# Reading the interface of a minibinder against an actinomycete polyketide cyclase family protein

The target is a polyketide cyclase / dehydrase and lipid transport protein from Actinomycetes: MATVSVRQEFAQSPSALWAVVGDPAAAASWIPSVGSATMEGDVRHGVFTDGNPVRERIVAHDDENRTYTYEYVDGPLPLAECVSTIRVDAAGSGSVVSWDAEFTASGDDPAALEKDLEIGIGDIYRAALDEAGRLAQS

The starting binder is an 88-residue minibinder: GEEILKEAEELYEEIKEKQEALREKYKGSDLSKKEIWEKMAAPWVRIFFMYIKALRKVVLLGIESEKVKEVLEKIKEEMQKFKKEYLQ

Predicted structure:
Amino acid sequence: MATVSVRQEFAQSPSALWAVVGDPAAAASWIPSVGSATMEGDVRHGVFTDGNPVRERIVAHDDENRTYTYEYVDGPLPLAECVSTIRVDAAGSGSVVSWDAEFTASGDDPAALEKDLEIGIGDIYRAALDEAGRLAQS
Amino acid sequence: GEEILKEAEELYEEIKEKQEALREKYKGSDLSKKEIWEKMAAPWVRIFFMYIKALRKVVLLGIESEKVKEVLEKIKEEMQKFKKEYLQ
Repeated sequence: MATVSVRQEFAQSPSALWAVVGDPAAAASWIPSVGSATMEGDVRHGVFTDGNPVRERIVAHDDENRTYTYEYVDGPLPLAECVSTIRVDAAGSGSVVSWDAEFTASGDDPAALEKDLEIGIGDIYRAALDEAGRLAQS
Repeated sequence: GEEILKEAEELYEEIKEKQEALREKYKGSDLSKKEIWEKMAAPWVRIFFMYIKALRKVVLLGIESEKVKEVLEKIKEEMQKFKKEYLQ
């Protein structure tokens, strides 16, 4: 079991950040690597900008506490399991967004893949949070 | 500006070279296309993360150049084309 944990602080309020990151259906509006996303029931049908489809199930969504959790169903990444949580909390006069994933790599050399996945998934998360900060209204 | 465009163009050529090397490795194989793709999954994911790293840099630096966007679109098209050769 490997993990990715990304934290980023913002001057904007928690409500301002949640307005950007808190709707699973709007992933393409703020995640640069996601070109489109549609919901079919509790499953998000995304397409990465390289054209690869990805399906993720929204397993919990709590607007009041500004958090949601989703799991990887399938896609181009060699993941056997991956459960991810986005959370927005108050931090002083601003906010902090936490994005955590716990995952197991699939394939012949899972240890090497886990290292690549940690780096790559972390890069996806950080790019998205940088963009969320640009979009969020004070 | 011009440095980021050059970096994007070099990435495009590198991705084409890496994908061609993968094609050549399995040229003439008696494996099915699906079986070949299963063997290429790990090296292909590294190519995908090279692209993601470039996207992050463009976002981080606020690059809005149409020329850079065109090169990123070419990379996306090259990766889609490569995947379609094996996964139809």

One side of the site is helical, with target L113, L117, G120, I124 and A127 forming a nonpolar strip bordered by charged residues, including D116, D123, R126 and E131. The other side is made of loops and strands: target P32 and S33, the stretch from F48 to P53, and P76 to P78. The binder lays helix 2 across this surface, while its helix 3 meets the turn around target D50.

All structures and binding outcomes here are computed rather than measured. Each step makes one mutation in the parent sequence, meaning the best design so far, and is compared with it.

## 1. V59D

With V59D, the binder is predicted to bind the target far less avidly. Binder V59, on helix 2, rests against target P32 and E131. The variant cannot be placed reliably, but aspartate probably sacrifices the nonpolar contact with the proline while bringing a negative charge up to the glutamate.

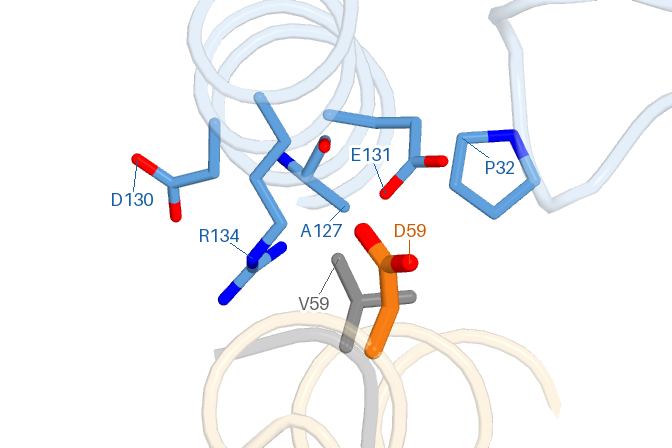
V59D laid onto the parent's pose, with the old side chain in gray, the new one in orange, and target residues including P32 and E131 in blue. Each close-up shows one of several predicted models, with close polar atoms joined by dashes; the text follows the consensus of the predictions, so the two can differ.

## 2. V59K

In simulations of the complex, the V59K variant is predicted to bind less favorably than the parent sequence. Lysine could in principle pair with target E131, yet no dependable binding arrangement emerges. It costs less than aspartate, but both results suggest that the spot beside target P32 prefers a compact, nonpolar side chain.

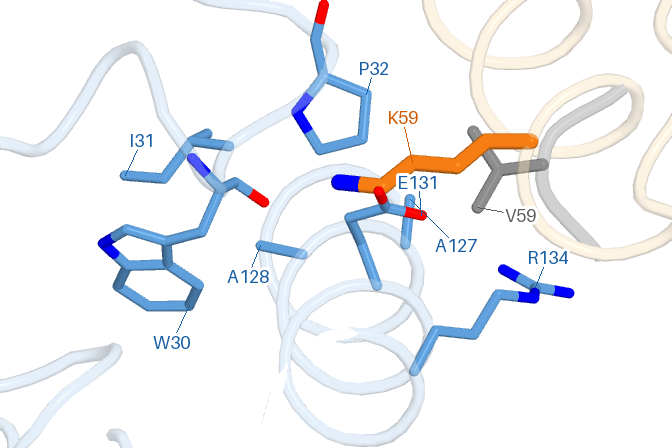
V59K laid onto the parent's pose, near target P32, E131 and R134.

## 3. M79L

If M79L is made, the binder is expected to bind much worse. Binder M79, on helix 3, touches only target D50, and the variant's placement is uncertain. That contact hardly explains so large a loss; perhaps branched leucine fits poorly where flexible methionine can adapt.

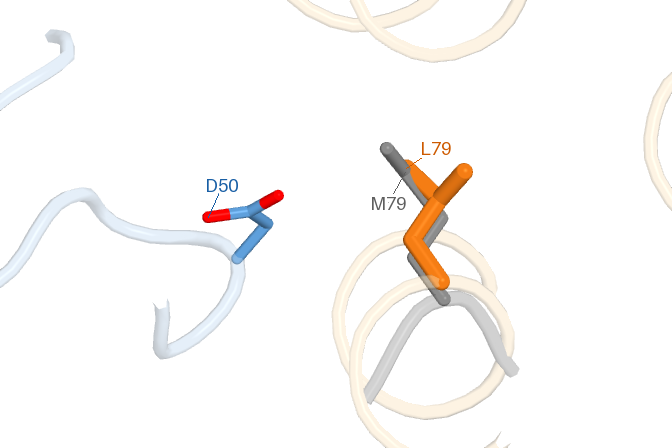
M79L laid onto the parent's pose, beside target D50.

## 4. F48I

With F48I, predicted binding weakens. Binder F48, on helix 2, sits against the target's own F48 as well as its D50 and L77. There is no trustworthy model of the new contacts, but the shorter, beta-branched isoleucine probably cannot cover the surface that the flat ring does.

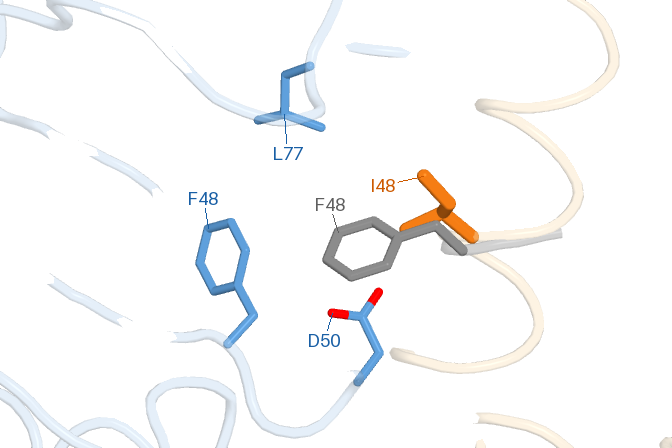
Binder mutation F48I, with target F48, D50 and L77.

## 5. L60R

The L60R variant is computed to bind less favorably than the parent sequence. Binder L60, on helix 2, only grazes target D130. Arginine might seem a good partner for that acid, but the complex becomes uncertain. Repulsion from target R134 is one possibility, though the contacts do not settle it.

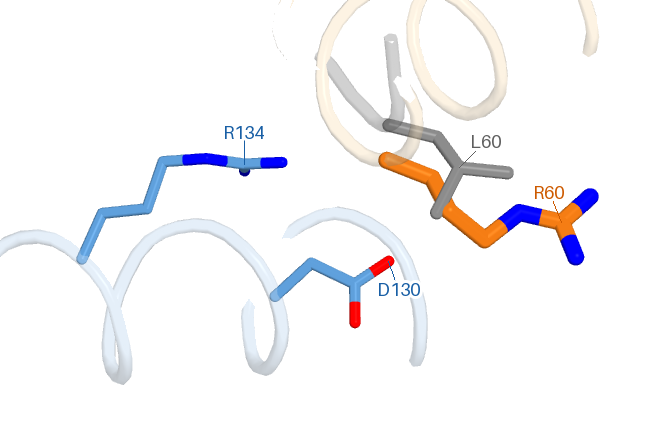
L60R, with target D130 and R134.

## 6. F48L

If binder F48 becomes leucine, binding is predicted to be worse, with no clear placement on the target. Leucine branches farther from the backbone than isoleucine and still loses. This suggests that target F48, D50 and L77 need the ring's size and shape as well as its hydrophobicity.

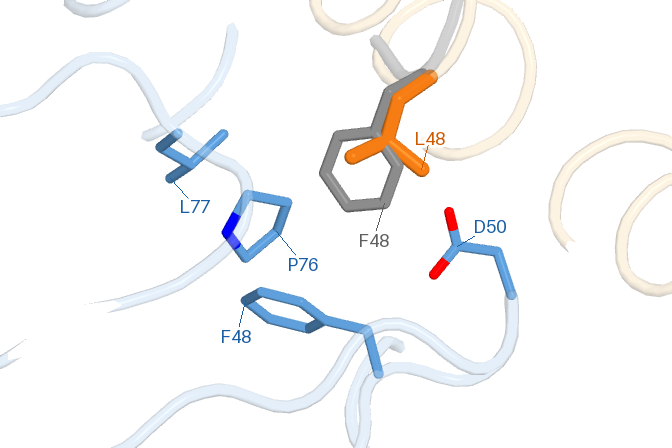
Binder mutation F48L laid onto the parent's pose, with target F48, D50, P76 and L77.

## 7. K76Q

With K76Q, the binder is expected to bind about as before. On helix 3, lysine touches target T49 and D50, whereas glutamine touches D50 and G51, and the binder shifts. Binder A41 and V45 pick up target L113 and D116, respectively, while binder E38 comes near the like-charged target D108.

Meanwhile, binder F48 leaves target D50, binder I52 leaves target I124, and binder R56 loses its salt bridge to target D123. The gains and losses seem to cancel, and the parent sequence keeps K76.

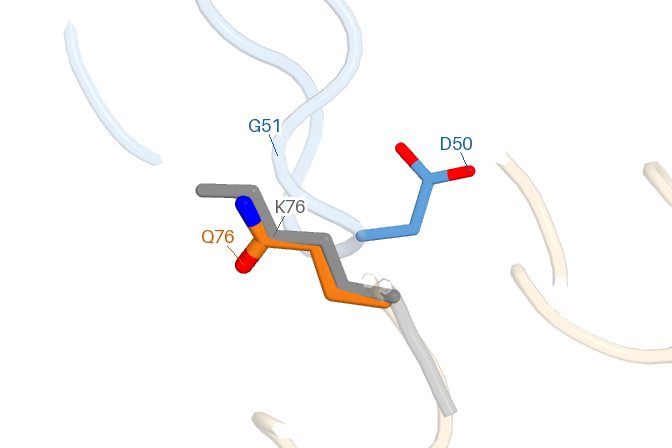
K76Q, with the old binder laid onto the new pose beside target D50 and G51.

## 8. V45F

In simulations, V45F is predicted to bind less favorably than the parent sequence. Binder V45, on helix 2, nestles against target L77 and P78. The variant has no well-defined position, plausibly because phenylalanine is too bulky for a place where the two proteins approach closely.

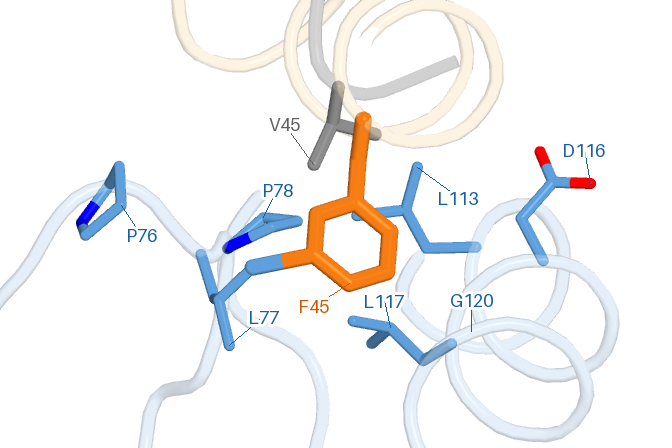
V45F among target L77, P78, L113 and L117.

## 9. F49L

Making F49L gives worse predicted binding. Binder F49 reaches from helix 2 to target L77, D116, L117 and G120. Glycine has no side chain, so it leaves a hollow on a helix that a ring can occupy. Leucine probably fills it less well, although its contacts cannot be assigned reliably.

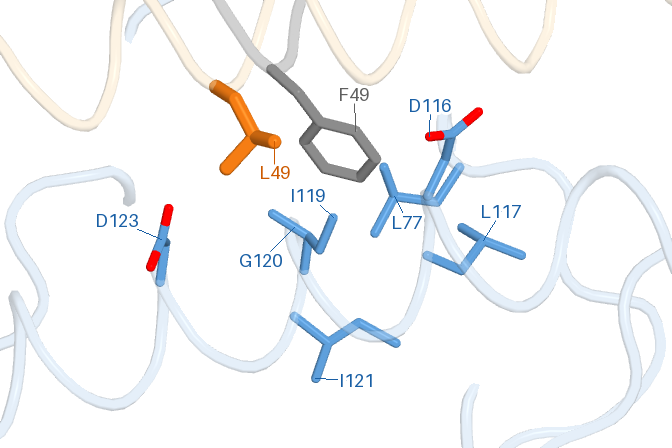
F49L, with target L77, D116, L117 and G120.

## 10. R56H

With R56H, the binder is predicted to bind far more avidly. On helix 2, arginine touches target D123, R126 and A127, forming a salt bridge with D123 but also lying near the positive charge of R126. Histidine instead settles against target I124 and A127. Binder L55 gains contact with target T49, while binder I52 loses target I124 and binder K76 loses target T49.

A compact, mostly neutral ring probably suits this nonpolar patch and relieves the repulsion, outweighing the lost salt bridge. R56H is carried forward.

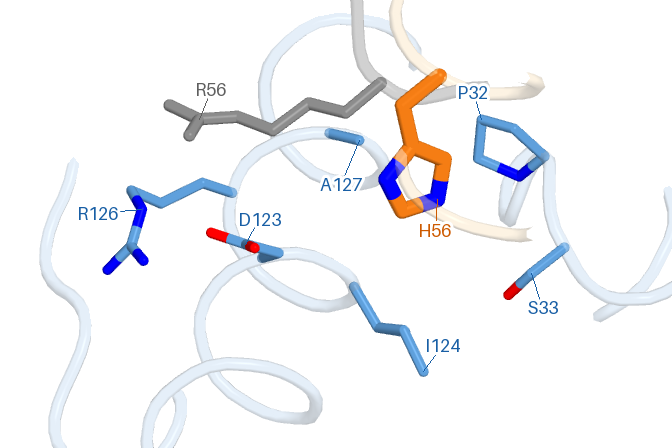
R56H, with target D123, I124, R126 and A127.

## 11. F49Q

The F49Q variant is computed to bind far less favorably than the new parent sequence, in which binder F49 covers target L77, L117 and G120. No convincing complex results. Glutamine would put a polar amide in a greasy hollow, likely giving up water without finding hydrogen bonds in return.

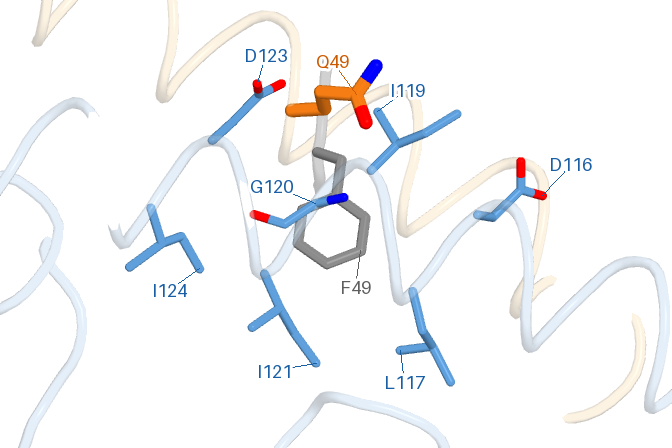
F49Q, with target L117, G120 and I124.

## 12. I52Y

If I52Y is made, the binder is expected to bind much worse. Binder I52, on helix 2, touches just target S33. Tyrosine keeps that contact, reaches target F48 and D50, and hydrogen bonds to the backbones and side chains of target T49 and D50. Binder F49 also gains target I124.

However, binder F48, Y51 and L55 lose their packing against target D50, T49 and S33, respectively. The larger ring may be displacing its neighbors, and new hydrogen bonds need not repay the cost of burying polar groups.

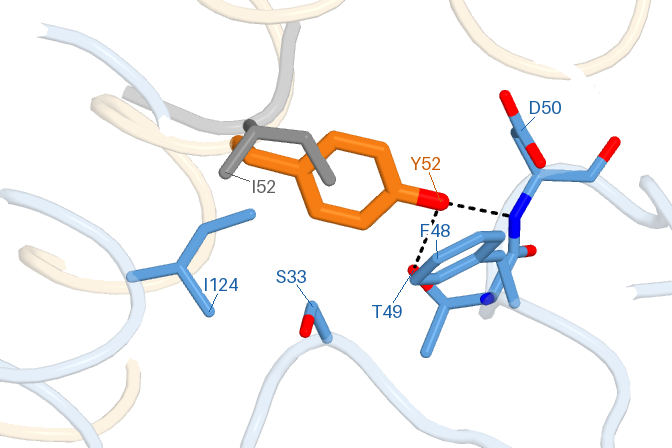
I52Y, with target S33, F48, T49 and D50.

## 13. Y51R

With Y51R, computed binding falls sharply. Binder Y51, on helix 2, lies against target T49 and D50 and hydrogen bonds to T49. Arginine offers a charge complementary to D50, but the variant cannot be positioned with confidence. The turn seems to prefer a rigid ring with a well-placed hydroxyl.

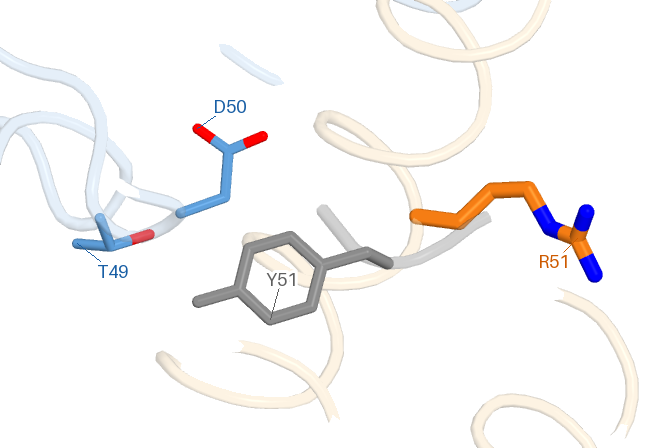
Y51R laid onto the parent's pose, beside target T49 and D50.

## 14. V45F with H56 present

In the simulated complex, V45F is predicted to bind far less favorably than the parent sequence, which now carries H56. Here binder V45 touches only target P78, yet phenylalanine again leaves the placement unresolved. A loss in both backgrounds supports the idea that room is limited.

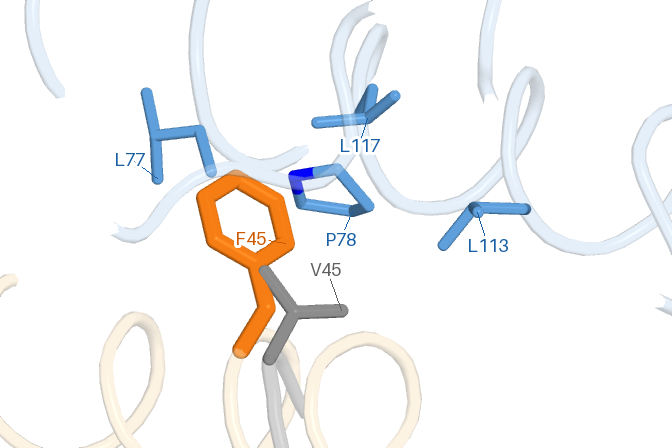
V45F, with target L77, P78, L113 and L117.

## 15. A42L

If A42L is made, the binder is predicted to bind better. Alanine on helix 2 reaches only target L113, while leucine spans A112, L113 and D116. Binder A41 gains target L113 and binder F49 gains target I124, though binder I52 loses target S33. The longer side chain probably helps by covering more of the target helix. A42L joins R56H in the parent sequence.

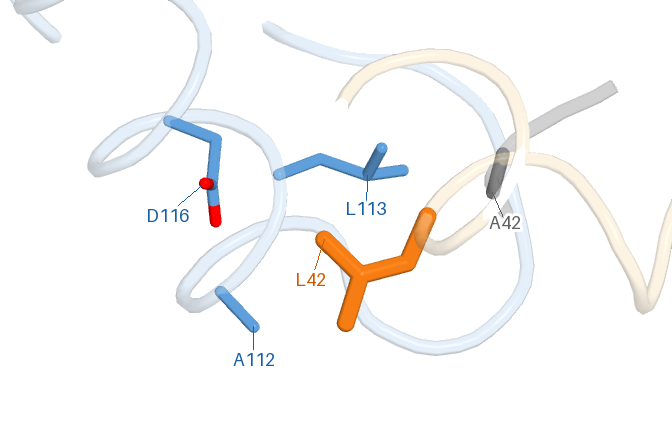
A42L, with target A112, L113 and D116.

## 16. F48H

With F48H, the binder is expected to bind far less avidly. The phenylalanine still meets target F48, D50 and L77, while the histidine variant yields no reliable arrangement. Aromatic character alone is apparently insufficient: together with isoleucine and leucine, this points to a need for a large, nonpolar ring.

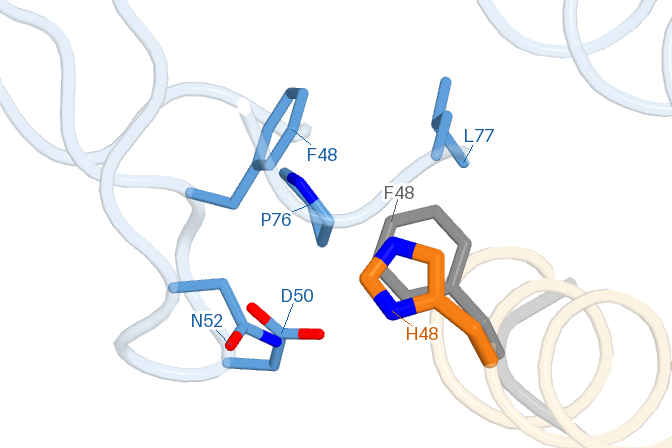
Binder mutation F48H, with target F48, D50 and L77.

## 17. W44R

In simulations, W44R is predicted to bind more favorably than the parent sequence. Tryptophan on helix 2 leans on target P76, which arginine only brushes, and binder V45 gains target L117. The contacts explain little here. Removing the bulky ring may let the helix seat better, or a positive charge may suit this generally acidic site. W44R is kept alongside A42L and R56H.

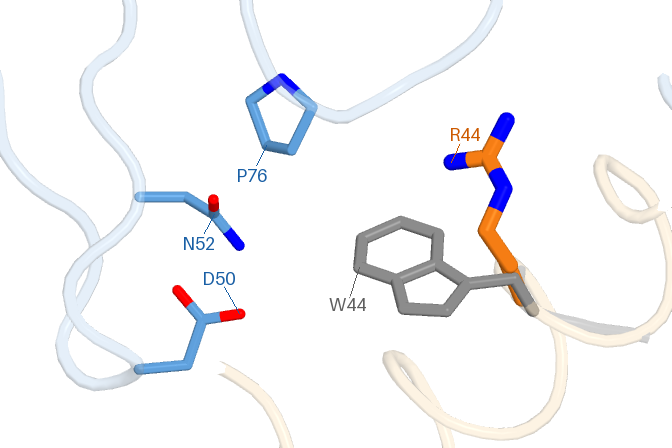
W44R, with target D50, N52 and P76.

## 18. L42M

Making L42M worsens predicted binding. Methionine retains leucine's contacts with target A112 and L113 but misses D116, and binder V45 loses target L117. A slender, flexible chain probably covers this patch less well than leucine's forked tip.

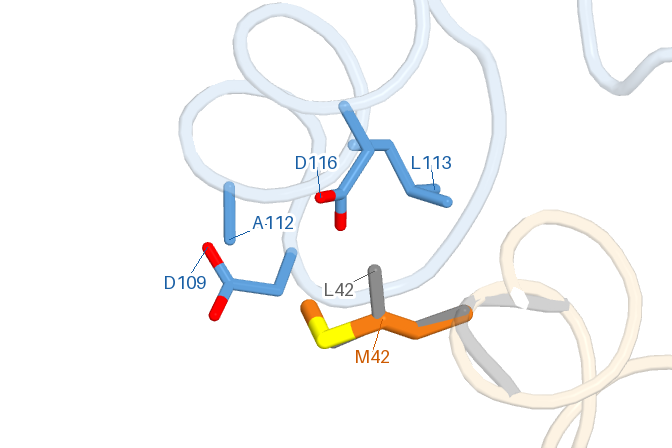
L42M, with target A112, L113 and D116.

## 19. L42Y

With L42Y, the binder is predicted to bind less avidly. Tyrosine also keeps target A112 and L113 while missing D116. In addition, binder A41, V45 and R46 lose their packing against target L113, L117 and D116, respectively. The ring may prop this end of helix 2 away from the target, and leucine stays.

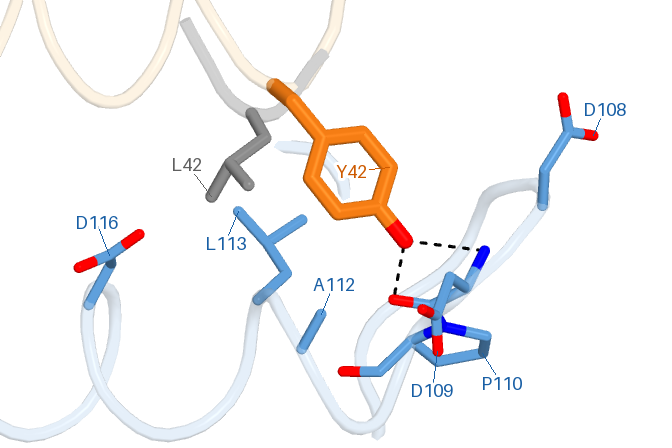
L42Y, with target D108, A112, L113 and D116.

## The final design and what this target wants

The best design overall is A42L/W44R/R56H: GEEILKEAEELYEEIKEKQEALREKYKGSDLSKKEIWEKMALPRVRIFFMYIKALHKVVLLGIESEKVKEVLEKIKEEMQKFKKEYLQ

It is predicted to bind far better than the starting binder, and its interface is modelled with confidence.

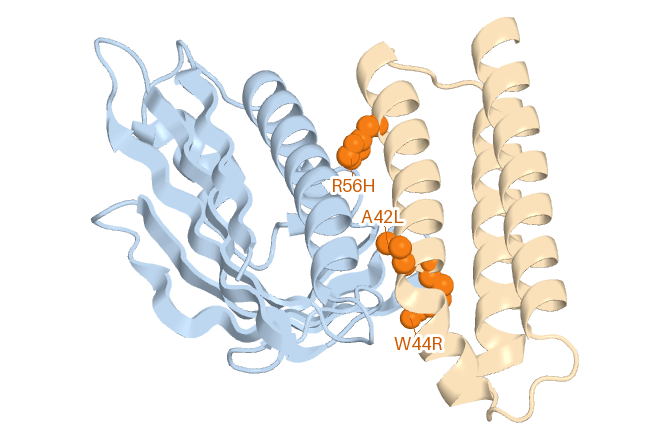
The whole final complex, with the target in pale blue, the binder in pale orange, and the side chains of A42L/W44R/R56H as orange spheres.

The predictions favor a closely fitted, largely nonpolar face on binder helix 2. Phenylalanine is preferred at binder position 48, against target F48, D50 and L77, and at position 49, over target L77, L117, G120 and I124. Compact valines suit binder positions 45 and 59, beside target P78 and P32. Leucine is the best residue tried at binder position 42, and histidine is favored over arginine at 56, facing target I124 and A127. At position 44, arginine is preferred to tryptophan despite making little contact.

Around that core, the favored design uses polar contacts. Binder Y51 hydrogen bonds to target T49, binder Q80 to the target D50 backbone, and binder Q80 and K83 to target N52. Binder K39 and R46 form salt bridges with target D108 and D116, respectively. Of these binder residues, only Y51 is tested by mutation. On helix 3, the predictions favor keeping M79, while position 76 tolerates glutamine.

They weigh against smaller or more polar replacements for the two phenylalanines, bulky rings at binder positions 42, 45 and 52, either charge at 59, and arginine at 51 or 60. On this surface, a side chain that fits without disturbing its neighbors tends to fare better in the models than one that merely offers another hydrogen bond or salt bridge.